# Shaping a minibinder for a Bacillus transferase

The target is a Bacillus transferase, possibly just one domain of it. Its binding site is mostly helical, mixing aliphatic and aromatic side chains with polar and charged ones.

Target sequence: MPVHRGSFVFTIKNGEIDSFILKPEEYGLYAEEAKLNKPLSAEEQAEKITAVLAGDESADTEYERKQVIMNAALRYYLFGYCAAIEEGVQAAEKQLKEKAGLEALERWKASFTRP

Starting 64-residue binder: MTDEEFRELVRFAVEAISSKTSNEELAREAASAGETLEEAAEEGDPEAVGEALSKLAGLILANL

The predicted pose of the binder on its target:
Amino acid sequence: MPVHRGSFVFTIKNGEIDSFILKPEEYGLYAEEAKLNKPLSAEEQAEKITAVLAGDESADTEYERKQVIMNAALRYYLFGYCAAIEEGVQAAEKQLKEKAGLEALERWKASFTRP
Amino acid sequence: MTDEEFRELVRFAVEAISSKTSNEELAREAASAGETLEEAAEEGDPEAVGEALSKLAGLILANL
């Protein structure tokens, strides 16, 4: 999901279609596309997302951090883990500061490579 | 981290989410994000790679 513009969200629940516009600015997640001034390789983008999961809050990862938060918050809301997207935003921000996503990846990797 | 090491970690994350969650929609979303990431990386489309990575990272957080 971009965070420099709104996104149209379609959901299907119990056979019913619902739709709304998700606007990053409504959640303090707006970031200018100009933060992407330099084209990044796949490796460079992976490094930025990994830094975000490790709790990086620098300006260098602002756009990517906000994208991750919005993607997570939307899923928290859609799957009923919270009553409002704003609550999902707060939960995702806390998870990033606590490095919970990175820790989960490391636990999962370890469980697949155990002798 | 090299591109290959990152892709392997992403595949591990997709498999872990799929095996951990009882929500089939979340499992399909994770698998779809992983496939999109690999296609975008092969085509050399950096914007699509970034979009898929941010989605997958969000799904990781949502499945803690």

All structures and binding changes here are computer predictions, not measurements. Each design makes one or two swaps in the parent, the best binder so far.

## 1. Positions 13 and 23

Binder A13 rests against target W108, and binder N23 against target F79. What comes of swapping A to Y at position 13 and N to I at position 23?

The design ranks about level with the parent, which stays. Neither new side chain can be placed reliably, so contacts offer no explanation.

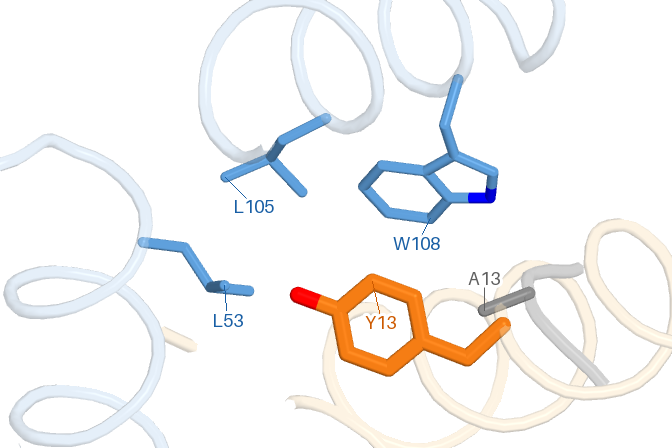
A to Y at position 13, with the old side chain gray, the new one orange, and target L53, L105 and W108 blue. These views use one predicted model apiece and draw its polar contacts as dashes; the text goes by what most predictions agree on, which may be fewer bonds.

## 2. Position 12

In the binder's first helix, F12 touches target K109, F112 and T113. How does F to I at position 12 fare?

It ranks higher and becomes the parent. I12 keeps target K109 and F112 and trades T113 for W108, suggesting that a compact branched group fits better beside the tryptophan.

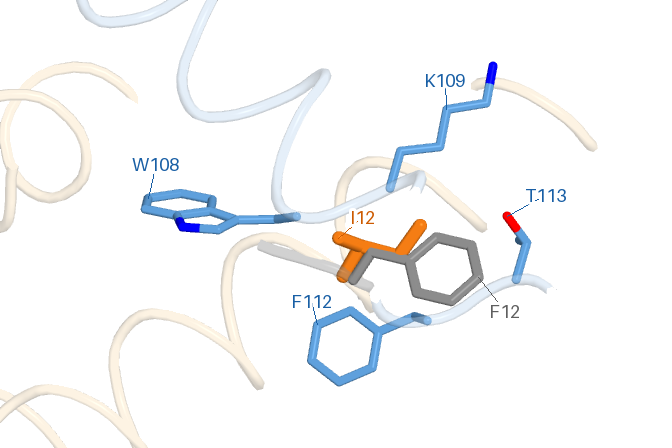
F to I at position 12, with target W108, K109, F112 and T113.

## 3. Positions 49 and 61

In the binder's third helix, V49 touches target A42 and Q45. Binder L61 meets target A72, Q95 and L96, with backbone hydrogen bonds to Y76 and Q95. What follows from V to I at position 49 and L to P at position 61?

Predicted affinity falls sharply, and both swaps are dropped. Neither residue has a reliable modelled placement. Proline disrupts helices and is the likelier cause, though its effect is not isolated.

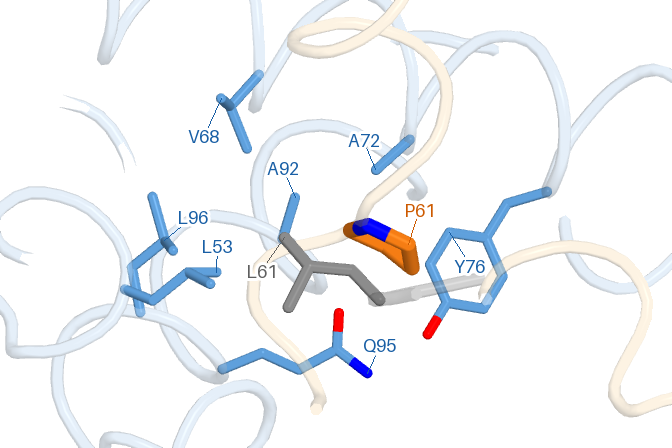
L to P at position 61, overlaid on the parent's pose, with target A72, Y76, Q95 and L96.

## 4. Position 51

Binder E51, in the third helix, only grazes target M1 and P2. Does E to F at position 51 matter?

The ranking hardly moves, so the parent stays. F51 reaches target L36 and Q67, but binder K20 loses target W108, perhaps cancelling the gain.

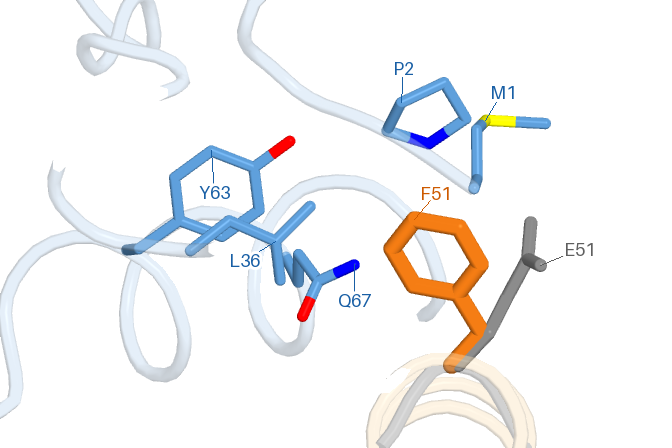
E to F at position 51, with target M1, P2, L36 and Q67.

## 5. Position 64

The binder's last residue, L64, lies against target Q95 and A100. What does L to A at position 64 do?

It is expected to enhance affinity and is kept. A64 retains target A100 and gains a backbone hydrogen bond to R107. A smaller side chain may let the chain end settle more easily.

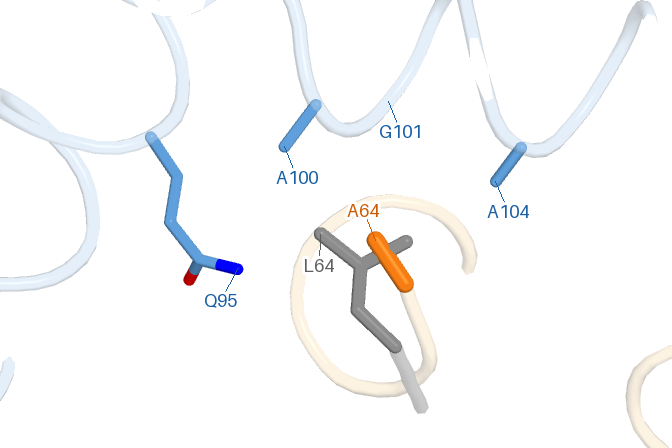
L to A at position 64, with target Q95, A100, G101 and A104.

## 6. Position 58

Binder G58, in the third helix, skims target V68, N71 and A72. What is the effect of G to A at position 58?

The design ranks higher and takes over as parent. The added methyl meets target N71 and A72, probably filling a small gap while steadying the helix. Binder A62 gains a backbone hydrogen bond to target Y76 and binder N63 reaches target W108, although binder L61 loses target A72.

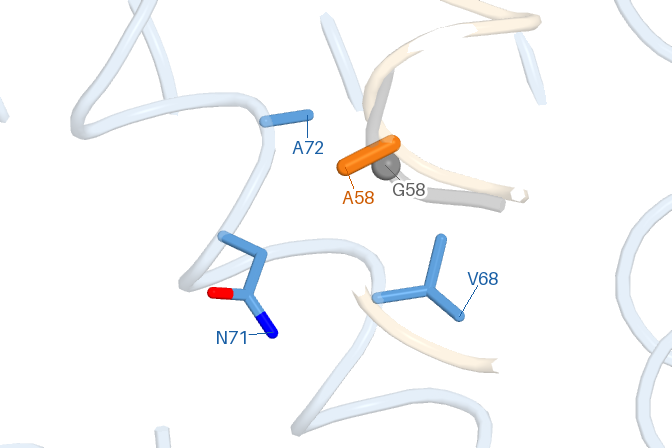
G to A at position 58, with target V68, N71 and A72.

## 7. Position 26

From the binder's second helix, L26 leans on target F79. How does L to M at position 26 compare?

Predicted affinity rises, and the swap carries forward. M26 still touches target F79, while binder M1 gains target E43. Flexible methionine may follow the aromatic ring better, though the contacts leave this open.

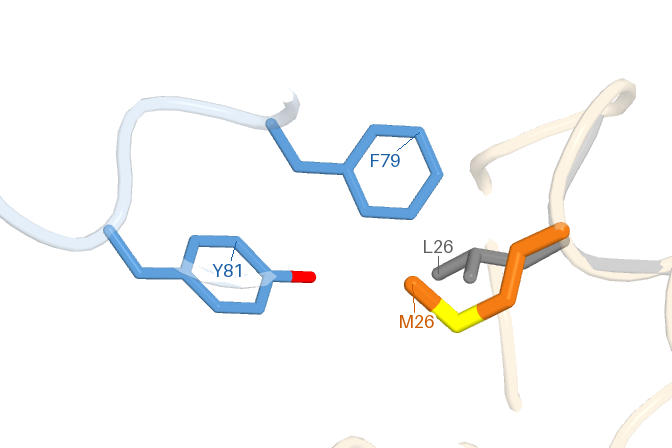
L to M at position 26, with target F79 and Y81.

## 8. Position 61

Binder L61 now contacts target L53, Q95 and L96, with backbone hydrogen bonds to Y76 and Q95. What about L to T at position 61?

This ranks far lower, so leucine stays. T61 keeps the hydrogen bonds and touches target A72 and Q95, but loses both target leucines. Binder M1 and F6 also lose contacts, while binder L59 gains target R75. Threonine seems too short and polar for this hydrophobic pocket.

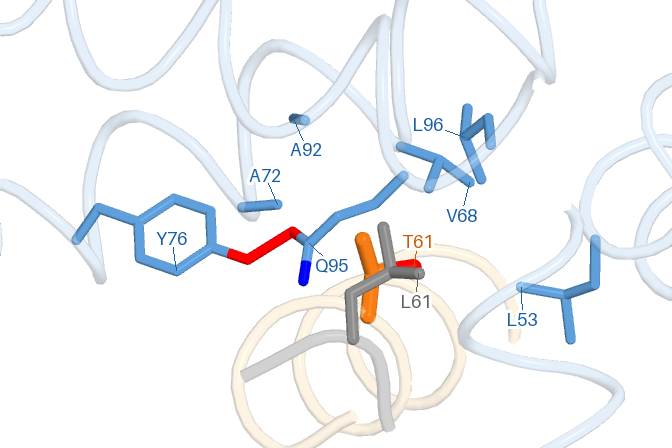
L to T at position 61, with target L53, A72, Y76, Q95 and L96.

## 9. Position 49

Binder V49 sits against target A42 and Q45. Where does V to N at position 49 rank?

It ranks lower and is discarded. N49 hydrogen-bonds to target Q45 but gives up valine's packing, and binder M1 loses target E43 and E47. The polar bond apparently cannot repay those losses.

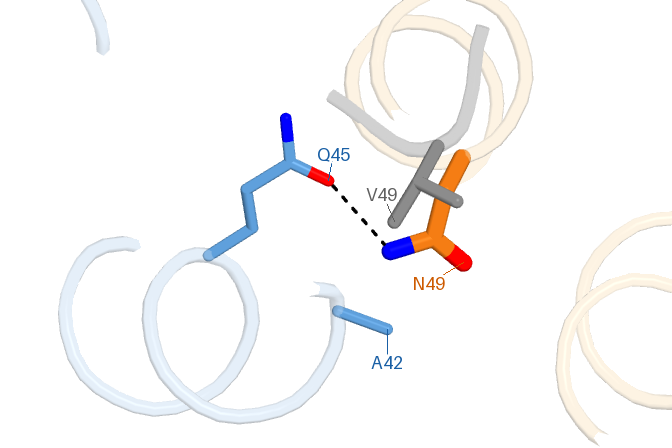
V to N at position 49, with target A42 and Q45.

## 10. Positions 16 and 46

Binder A16, in the first helix, touches target W108 and F112. Binder P46, in the third, touches target P39 and makes a backbone hydrogen bond to Q45. What happens with A to G at position 16 and P to G at position 46?

Together they rank higher, and both are kept. G16 only brushes the two rings, while G46 preserves the hydrogen bond. Binder E8 gains a salt bridge to target K109, and binder K20 loses target W108. Less bulk may let the helices reseat, but neither swap can be credited alone.

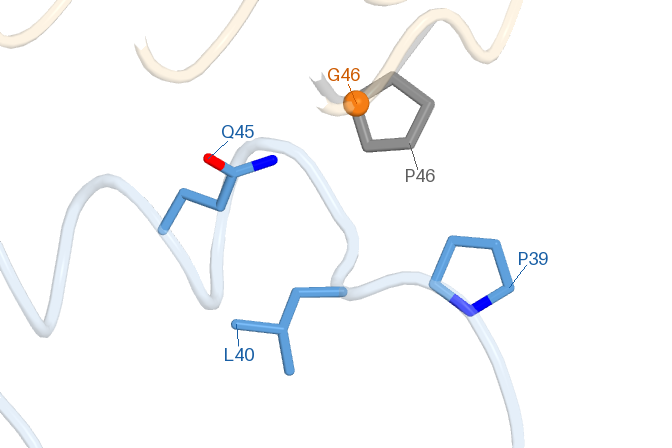
P to G at position 46, with target P39, L40 and Q45.

## 11. Position 58

Binder A58 lies against target N71 and A72. How does A to F at position 58 turn out?

It is expected to reduce affinity greatly, so alanine remains. F58 touches target A72, R75, Y76 and F79, yet wider contact need not mean better fit. The ring probably crowds a space suited to a methyl group.

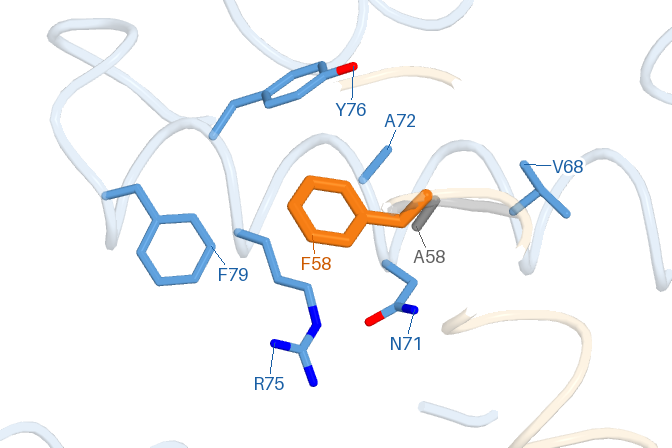
A to F at position 58, with target N71, A72, R75, Y76 and F79.

## 12. Position 15

Binder E15, in the first helix, rests on target F112. Does reversing its charge, with E to K at position 15, change the ranking?

The design roughly ties with the parent and is set aside. K15 also rests on target F112, suggesting that either side chain's carbon stem will serve. The salt bridge from binder E8 to target K109 disappears without evident net cost.

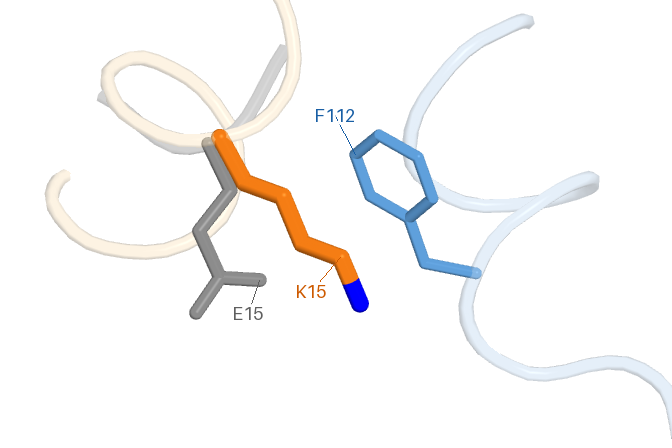
E to K at position 15, with target F112.

## 13. Position 16

Binder G16 makes only faint contact with target W108 and F112. What does G to V at position 16 bring?

The design ranks far lower, and glycine stays. V16 presses on both rings and binder E29 adds packing against target R75, but binder M1 and F6 lose their hold on target E43. Valine may prop the first helix away from the target.

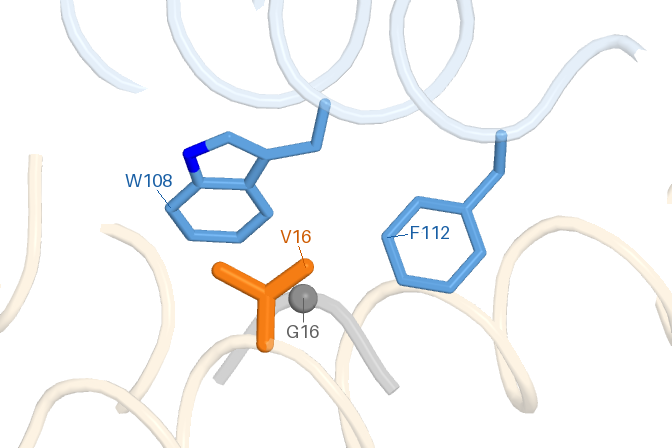
G to V at position 16, with target W108 and F112.

## 14. Positions 29 and 47

Binder E29, in the second helix, forms a salt bridge with target R75, as binder E47, in the third, does with target R5. What results from E to Q at position 29 and E to W at position 47?

Predicted affinity is about unchanged, and the parent stands. Q29 hydrogen-bonds to target R75, while W47 scarcely reaches target L36. New contacts from binder N23, E51 and L59 may offset the lost bridges.

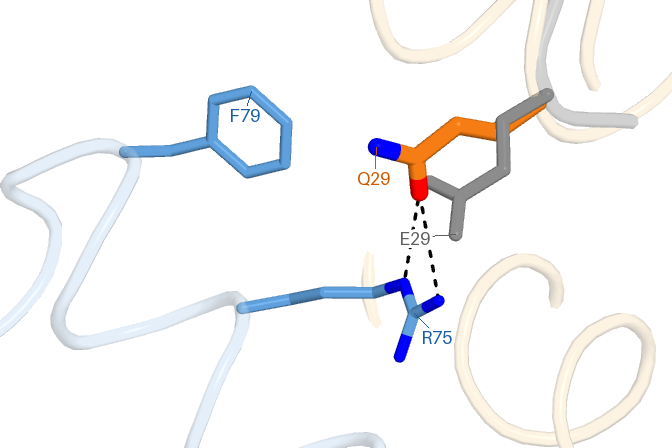
E to Q at position 29, with target R75 and F79.

## 15. Positions 8 and 54

Binder E8, in the first helix, pairs with target K109. Binder S54, in the third, touches target Q67 and hydrogen-bonds to N71. How do E to W at position 8 and S to D at position 54 fare?

The pair ranks far lower and is dropped. W8 trades the salt bridge for contact with target F112. D54 keeps serine's partners and adds a hydrogen bond to the backbone of target V68. Burying aspartate's charge could be costly, but either swap may be responsible.

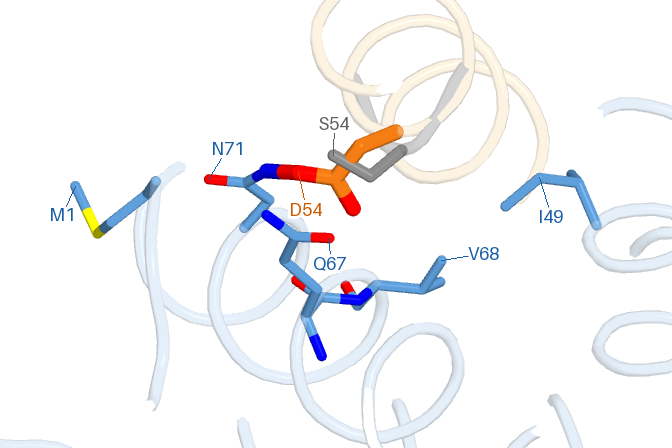
S to D at position 54, with target Q67, V68 and N71.

## 16. Positions 19 and 62

Binder S19, in the first helix, has no lasting target contact, while binder A62, in the third, makes a backbone hydrogen bond to target Y76. What do S to R at position 19 and A to I at position 62 do?

They are expected to enhance affinity, and both are kept. R19 lies against target F112, and I62 against target R75, Y76 and Y81. Binder N23, E29 and S54 also gain contacts. Both longer side chains plausibly cover exposed aromatic surface, though their shares are unknown.

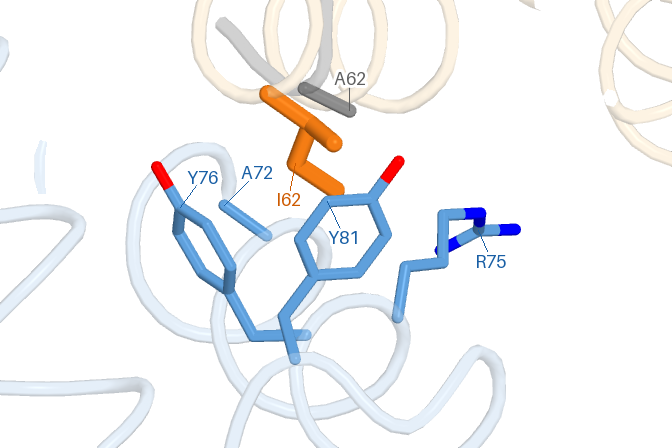
A to I at position 62, with target A72, R75, Y76 and Y81.

## The best design

Design 16 is the best overall and ranks far higher than the start. It carries I12, G16, R19, M26, G46, A58, I62 and A64.

Final sequence: MTDEEFRELVRIAVEGISRKTSNEEMAREAASAGETLEEAAEEGDGEAVGEALSKLAALILINA

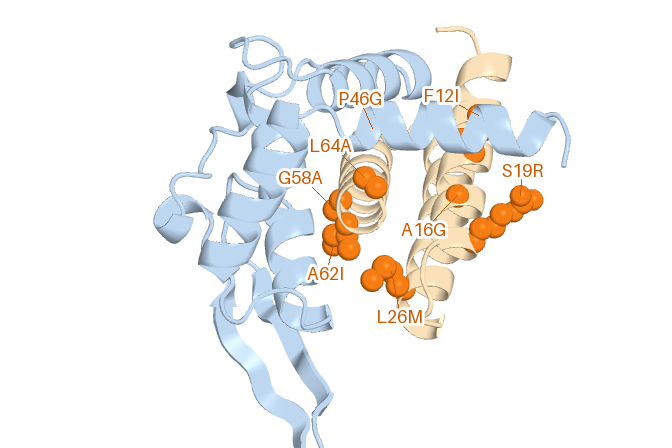
The final complex, with the target pale blue, the binder pale orange, and side chains that differ from the start as orange spheres.

## What this target wants

Along the binder's third helix, the predictions favor nonpolar side chains sized to their spaces: leucine at 61 to reach target L53 and L96, alanine at 58 against target N71 and A72, and valine at 49 beside target A42. Methionine is favored at 26, against target F79, and alanine at 64.

Facing target W108 and F112, the predictions favor isoleucine at 12 and minimal bulk at 16. Glycine at 46, arginine at 19 and isoleucine at 62 have support only from paired swaps. Positions 15, 29, 47 and 51 appear more tolerant.

The predictions argue against polar replacements at 49 or 61, a large ring at 58 and valine at 16. Proline at 61, aspartate at 54 and tryptophan at 8 are also suspect, although each appears only alongside another swap.